# Fitting a nanobody to Legionella glutathione peroxidase

The target is a glutathione peroxidase from Legionella, a member of a family of enzymes that reduce peroxides. The site is made mostly of loops, with a few helical residues, and includes several aromatic side chains.

Target sequence: MNTKYHSIYEVPVEKMDGSQIDLKPYQNQVMLIVNVASRCGFTPQYAELEALQHDYKEKGFSVLGFPCNQFFHQEPGNHDEIKAFAESCYRVTFPLFAKIDVKGSNQAPLYEYLVKNVKKRPLKFVPWNFTKFLVDTQGNVLKQYLPMASFKKIRQEIESLLPHS

Starting nanobody: QVQLQESGGGLVQPGGSLRLSCTASESILRLLFIGWYRQISGKERELVARIFSAADYTDYSDSVKGRFTITRDNTKNTVYLQMNSLKRGDTAVYYCNAMDPGYYRARQIWGQGTQVTVSS

Modelled complex:
């Protein structure tokens, strides 16, 4: 059966404690949705992601981190270990959700939604850890960034979507 | 560090074909992507074709779509670029290129290059 969500805000996500929520709490915010891992050559990007969170959270922005073990088993830990690593090594304050699959037969509904709905002609799949999806304040999935994408450009695009003050 | 070795370049007449090979020293499935860039004399390196490990997805530059095909053989850790209907404008040094995410530092990897010359 094909199940469609009409808005990203309807999509269920699981918190690290096992509870299920949707993304309605993030309405009217810019979101950067990122699949993450603790043992990847891109893992130092936690620092850049936290900088974005720090700089823009009060302006209507959030990073949403989704641990994933599908890329060479680079996220093997349980939720407590994942959270402890992110906090102790990178002082992460943005939300981290339950570990999920971002591809394959058990792909999480959020990632199915993201790859189907991204507007810019990008890959229609998640190629590796630290792939990013930019979502505007109305829930439109605007763009996918490869792991090596410039944080300078990502920052500029976030700023362009935030309310002008 | 993953190493890349190209072969298969050479001289060919317009309308002809060549097949390039690039062999990696480790499994190509651990790479984010592997493929080919080229450098036409006097220009910067440009993407020709690449294949992503996660989805067997191929990405081609517009200038080669329909004429070039990238494929891979995971058992040989090798990617192939079949170049058909070659034009004089395809003359370039062709470089195998990969992105290796690794476990602690991501690296972009380049081969030494192989010359393709399309001339009558």
């Amino acid at each position: 059966m094909n199940t469609k969500y009409h808005s990203i805000y309807e999509v269920p996500v699981e918190k690290m404690d096992g509870s299920q929520i949707d993304l309605k709490p993030y309405q009217n915010q810019v979101m950067l949705i990122v699949n993450v891992a603790s043992r990847c050559g891109f893992t130092p990007q936690y620092a850049e992601l936290e900088a974005l969170q720090h700089d823009y959270k009060e302006k209507g922005f959030s990073v949403l981190g989704f641990p994933c073990n599908q890329f060479f088993h680079q996220e093997p830990g349980n939720h407590d270990e994942i959270k402890a690593f992110a906090e102790s090594c990178y002082r992460v304050t943005f939300p981290l959700f339950a570990k999920i699959d971002v591809k394959g037969s058990n792909q999480a509904p959020l990632y199915e939604y993201l790859v189907k709905n991204v507007k810019k002609r990008p890959l229609k799949f998640v190629p590796w850890n630290f792939t990013k999806f930019l979502v505007d304040t109305q829930g439109n999935v605007l763009k996918q960034y490869l792991p090596m994408a410039s944080f300078k450009k990502i920052r500029q695009e976030i700023e362009s979507l935030l309310p002008h003050s | 560090q993953v190493q890349l070795q190209e072969s298969g370049g050479g001289l060919v007449q317009p309308g002809g074909s060549l097949r390039l090979s690039c062999t990696a020293s480790e499994s190509i499935l651990r790479l984010l992507f592997i493929g080919w860039y080229r450098q036409i004399s006097g220009k910067e390196r440009e993407l020709v074709a690449r294949i992503f490990s996660a989805a067997d997805y191929t990405d081609y530059s517009d200038s080669v779509k329909g004429r070039f095909t990238i494929t891979r053989d995971n058992t040989k850790n090798t990617v192939y670029l079949q170049m058909n209907s070659l034009k004089r404008g395809d003359t370039a040094v062709y470089y195998c290129n990969a992105m290796d995410p690794g476990y602690y530092r991501a690296r972009q990897i380049w081969g030494q290059g192989t010359q393709v010359t399309v001339s009558s």

Every structure and binding outcome here is computed rather than measured. Residues are numbered sequentially along each chain, not by an antibody scheme. Each step mutates the template, meaning the best design so far, and is compared with it. The nanobody starts out touching the target with all three binding loops, CDR1, CDR2 and CDR3.

## CDR3 and the flanking contacts

As a result of M99W in CDR3, predicted affinity increases. The methionine rests against target F42 and M148, and the tryptophan keeps both partners. Its broad ring probably covers this nonpolar patch more fully. W99 joins the template.

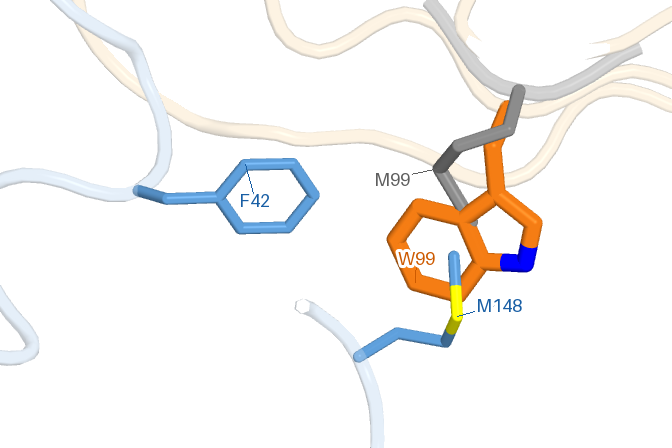
M99W beside target F42 and M148, with the old side chain in gray, the new one in orange and target residues in blue. Each close-up shows one of several predicted models, with close polar atoms joined by dashes; the text counts only contacts that most of the models share.

With G102D in place in CDR3, the binder is predicted to fall far short of the template. The glycine's backbone hydrogen-bonds to target G41 and Q74, whereas the variant cannot be placed reliably on the target. A charged side chain may be hard to accommodate here. G102 stays.

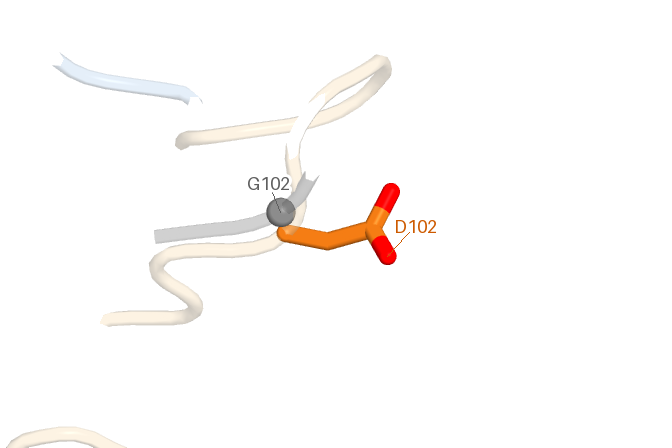
G102D, with no target residue close enough to be drawn.

The next variant pairs R30Q in CDR1 with R50F in CDR2, and its computed binding is much worse. In the template, R30 lies against target F72, while R50 only grazes target L146. The variant has no trustworthy pose, so its contacts cannot tell us which arginine is missed. Both are retained.

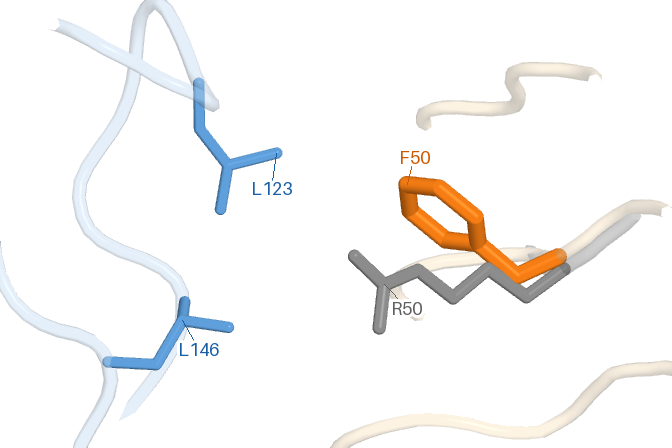
R50F near target L123 and L146, with the variant laid onto the earlier design's pose.

## Around target G41 and F42

The way I read the prediction, L32V in CDR1 with P101T in CDR3 is a gain for binding. The smaller valine keeps target W128 and M148, gives up P127 and P147, and reaches F42. Threonine preserves proline's backbone hydrogen bond to target G41 and its packing against F42 and W128. It also hydrogen-bonds to target Q74, which binder G102 releases.

Elsewhere, binder L29 meets target F72, and binder A54 meets target F71 and K103. Threonine's ability to donate hydrogen bonds may help, as may valine's compact shape, but the credit cannot be divided. Both enter the template.

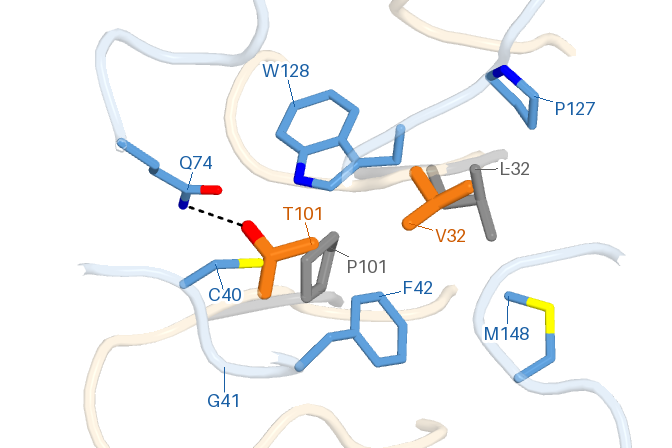
P101T and L32V among target residues including G41, F42, Q74, W128 and M148.

The computed binding call for F33L in CDR1 with A106S in CDR3 is a large loss. F33 only brushes target M148, but A106 sits against target G41 and F42 and shares a backbone hydrogen bond with G41. A polar serine might suit that spot poorly, though the paired mutations and an uncertain pose leave the cause open. Neither is kept.

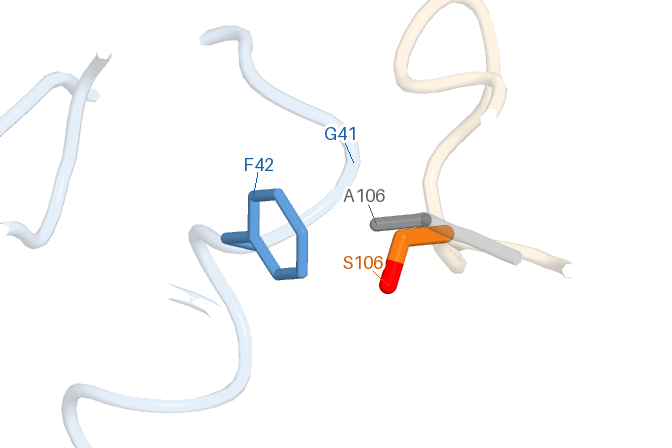
A106S beside target G41 and F42.

After Y103F in CDR3, predicted affinity holds. The tyrosine skims target R39, C40 and G41, while the phenylalanine makes no consistent contact, and binder S27 picks up target F72. The hydroxyl seems to contribute little in this template, which stays unchanged.

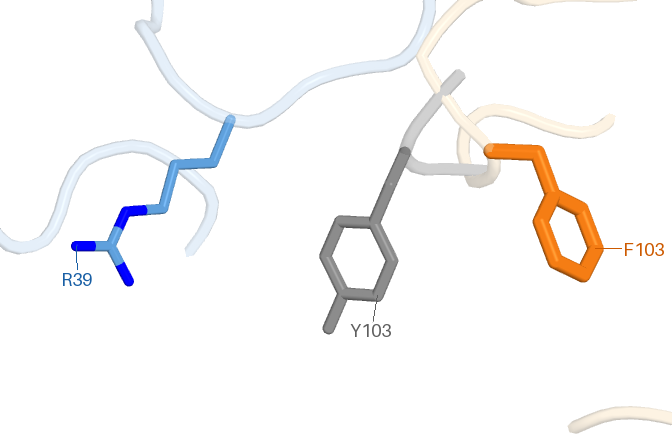
Y103F near target R39.

With W99L and A106I in CDR3, the modelled binder badly underperforms the template. Leucine hardly reaches target F42 and M148, where tryptophan sits. Isoleucine still touches target G41 and F42 but lacks alanine's backbone hydrogen bond. Binder V32 also loses target F42 and M148, and T101 trades a hydrogen bond with target Q74 for one with W128. Thinner coverage of the nonpolar patch is a plausible cause, and the pair is dropped.

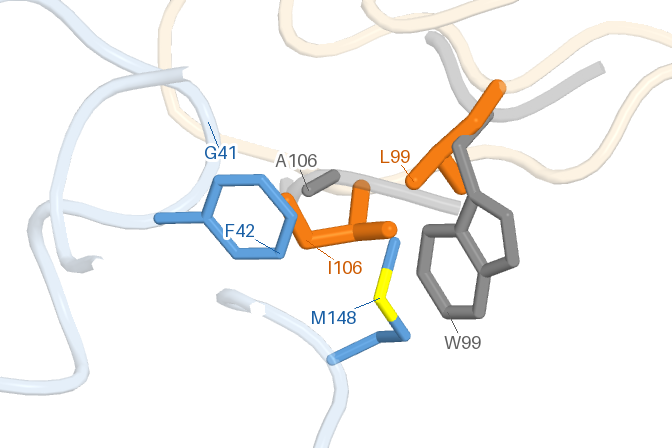
A106I and W99L with target G41, F42 and M148.

The variant carrying R30I in CDR1 and A106L in CDR3 is predicted to bind far worse. It alters both the arginine on target F72 and the alanine against target G41 and F42, and no dependable pose emerges. Leucine may crowd the alanine's niche, but losing the arginine could matter too. The template stands.

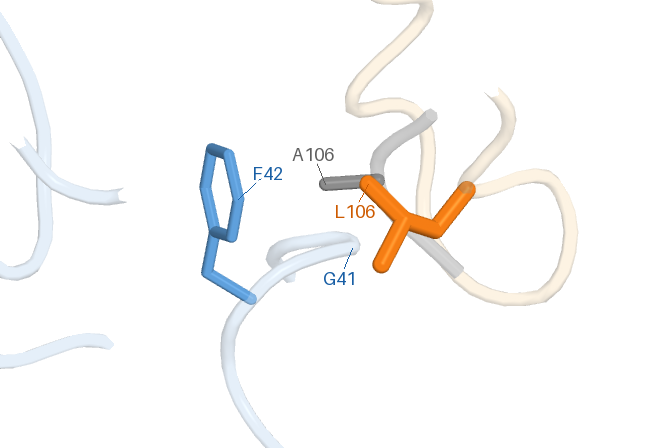
A106L beside target G41 and F42.

## CDR2 and the middle of CDR3

As I see it, F52L in CDR2 is a large predicted loss. Phenylalanine spans target L123, F125 and P127, while leucine reaches only P127. CDR1 contacts shift as well: L29 and R30 leave target F72, V32 leaves target M148, and F33 settles against target P127, P147 and M148. Leucine is also hydrophobic, so the ring's reach and flat shape probably matter. F52 stays.

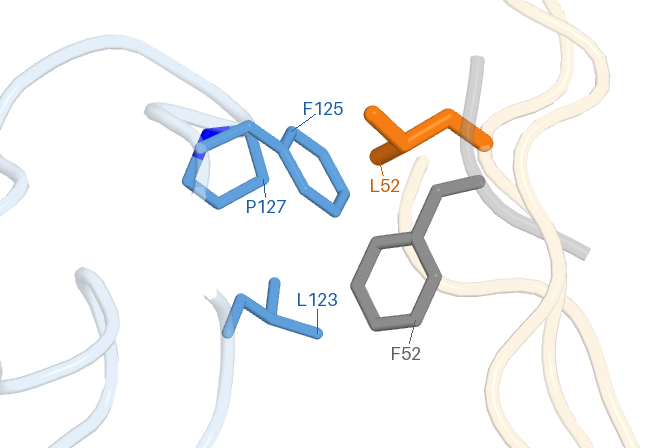
F52L against target L123, F125 and P127.

For A54D in CDR2 with G102S in CDR3, the predicted binding call is a steep loss. Alanine touches target F71, K103 and P127. Aspartate keeps F71, exchanges P127 for W128 and forms a salt bridge with K103. Serine preserves the backbone bond to target G41, while binder V32 loses target M148. The salt bridge may not repay the cost of putting a charge among aromatic rings, though serine could also be responsible. Neither carries forward.

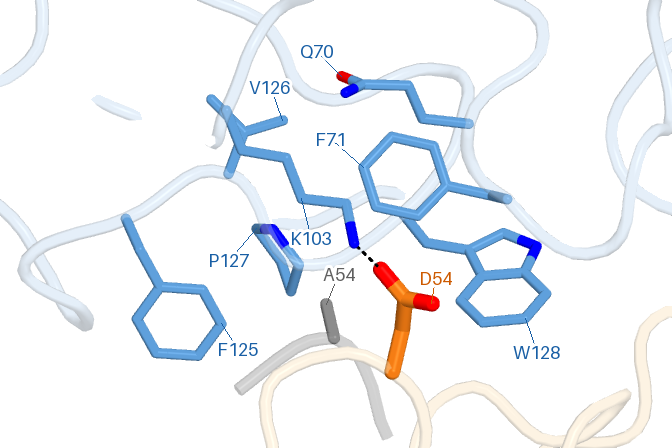
A54D among target residues including F71, K103, P127 and W128.

As a result of F52Y in CDR2 and Y104P in CDR3, expected affinity rises. Tyrosine keeps the ring contacts with target L123, F125 and P127. Position 104 remains peripheral, grazing target P44 before and C40, G41 and P44 afterward. Binder Y103 gains target C40, and T101 loses target F42. Proline may stiffen the loop in a useful shape, but neither mutation is tested alone. Both join the template.

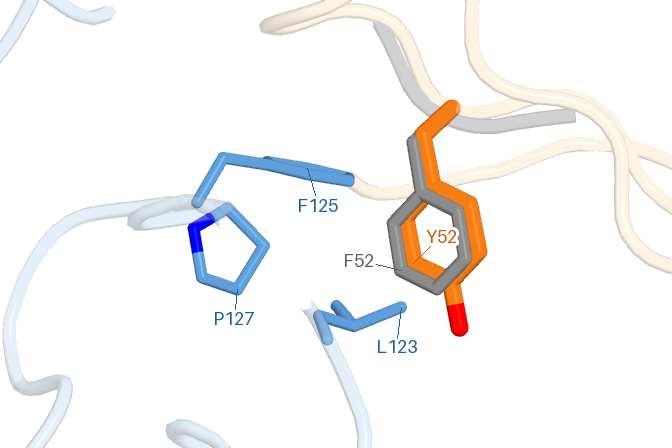
F52Y against target L123, F125 and P127.

With T101W and P104E in CDR3, the binder is predicted to trail the template by a wide margin. T101 hydrogen-bonds to target G41 and Q74 and leans on W128, while P104 makes only glancing contact. The variant finds no reliable pose. Tryptophan may be too bulky, or removing proline may loosen the loop. Both mutations are discarded.

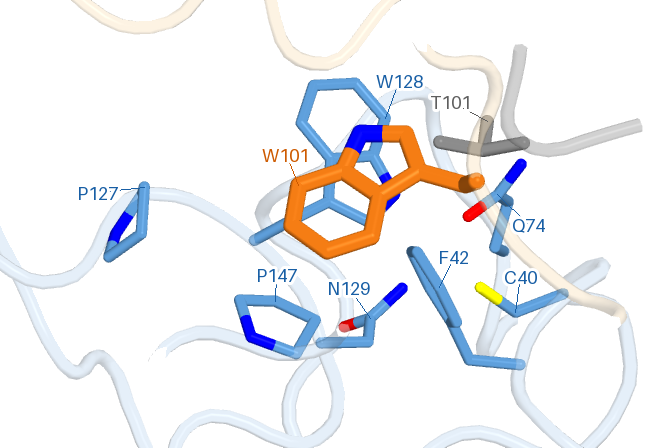
T101W near target C40, F42, Q74 and W128, with the variant laid onto the earlier design's pose.

## Target F72 and the other aromatic contacts

The R30F variant, altered only in CDR1, is judged worse in predicted binding. Both arginine and phenylalanine lie against target F72, so the contacts do not explain the difference. R30 remains.

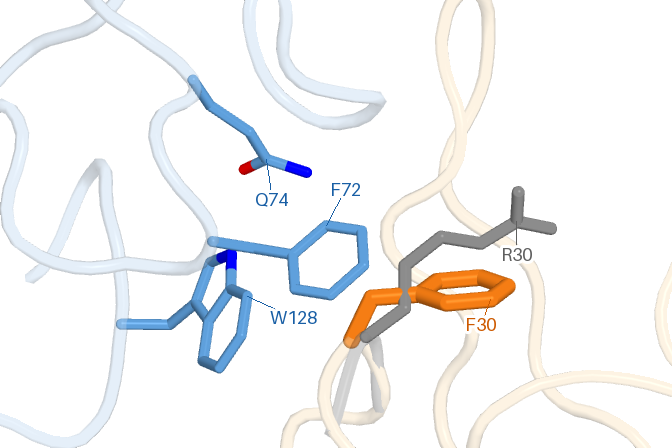
R30F with target F72, Q74 and W128.

I read Y52L in CDR2 with A106I in CDR3 as a large loss in modelled binding. Leucine holds target L123 and F125 but misses P127, while isoleucine keeps alanine's contacts with target G41 and F42. Binder V32 loses target F42 and M148, A54 loses target F71, and F33 gains target P127, L146 and P147. Leucine again fails to span its patch, which could be explanation enough. The template is unchanged.

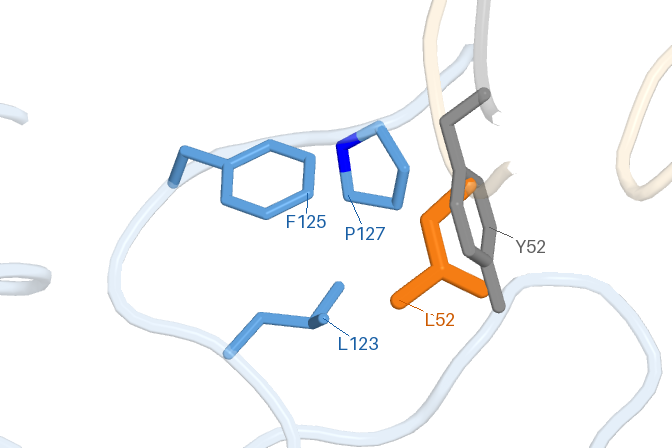
Y52L against target L123, F125 and P127.

The computed call for L29P in CDR1 with R105L in CDR3 is a heavy loss of binding. Proline still touches target F72, and position 105 still only skims target G41, now along with P44. Farther away, binder V32 loses target F42 and M148, A54 loses target P127, and F33 gains target P127, P147 and M148. Proline may reshape CDR1, though its effect is not isolated. Neither mutation is kept.

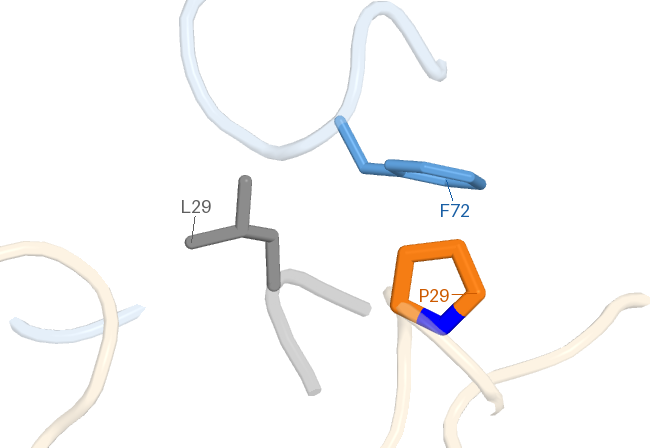
L29P beside target F72.

Following A54F in CDR2 and G102T in CDR3, predicted affinity is about the same. Phenylalanine keeps target F71 and swaps K103, F125 and P127 for F72 and W128. Threonine, like the glycine in this template, only brushes target G41. Binder T101 regains target F42 but loses its backbone bond to Q74. Both positions can apparently take a larger uncharged residue, at least together, but the template stays as it is.

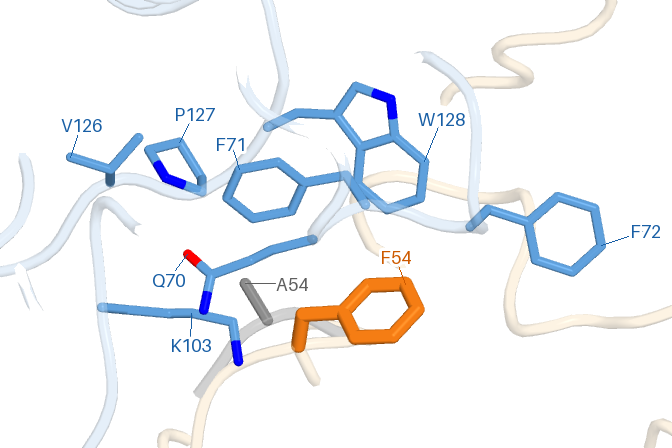
A54F among target residues including F71, F72, K103 and W128.

## The interface as a whole

The best design carries L32V, F52Y, M99W, P101T and Y104P. It is predicted to bind far better than the starting nanobody, and its interface is modelled with confidence.

Final sequence: QVQLQESGGGLVQPGGSLRLSCTASESILRLVFIGWYRQISGKERELVARIYSAADYTDYSDSVKGRFTITRDNTKNTVYLQMNSLKRGDTAVYYCNAWDTGYPRARQIWGQGTQVTVSS

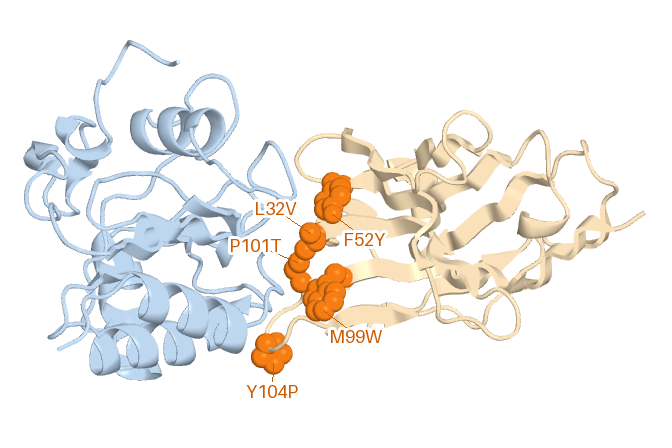
The final complex, with the target in pale blue, the binder in pale orange and side chains that differ from the start as orange spheres.

The predictions favor aromatic rings over the target's nonpolar patches: tryptophan at binder position 99 for target F42 and M148, and tyrosine or phenylalanine at 52 for target L123, F125 and P127. Single mutations support a ring at both positions.

They also favor, as a pair, a compact valine at 32 against target F42, W128 and M148, and a threonine at 101 that hydrogen-bonds to target G41 and Q74. Arginine is preferred to phenylalanine at 30, beside target F72. Proline at 104 and alanine at 106 belong to the best design, though both positions are only ever changed alongside another.

The clearest thing to avoid is leucine at 52 or aspartate at 102. Paired mutations also argue, less firmly, against aspartate at 54, proline at 29, leucine at 99 and a bulky ring at 101.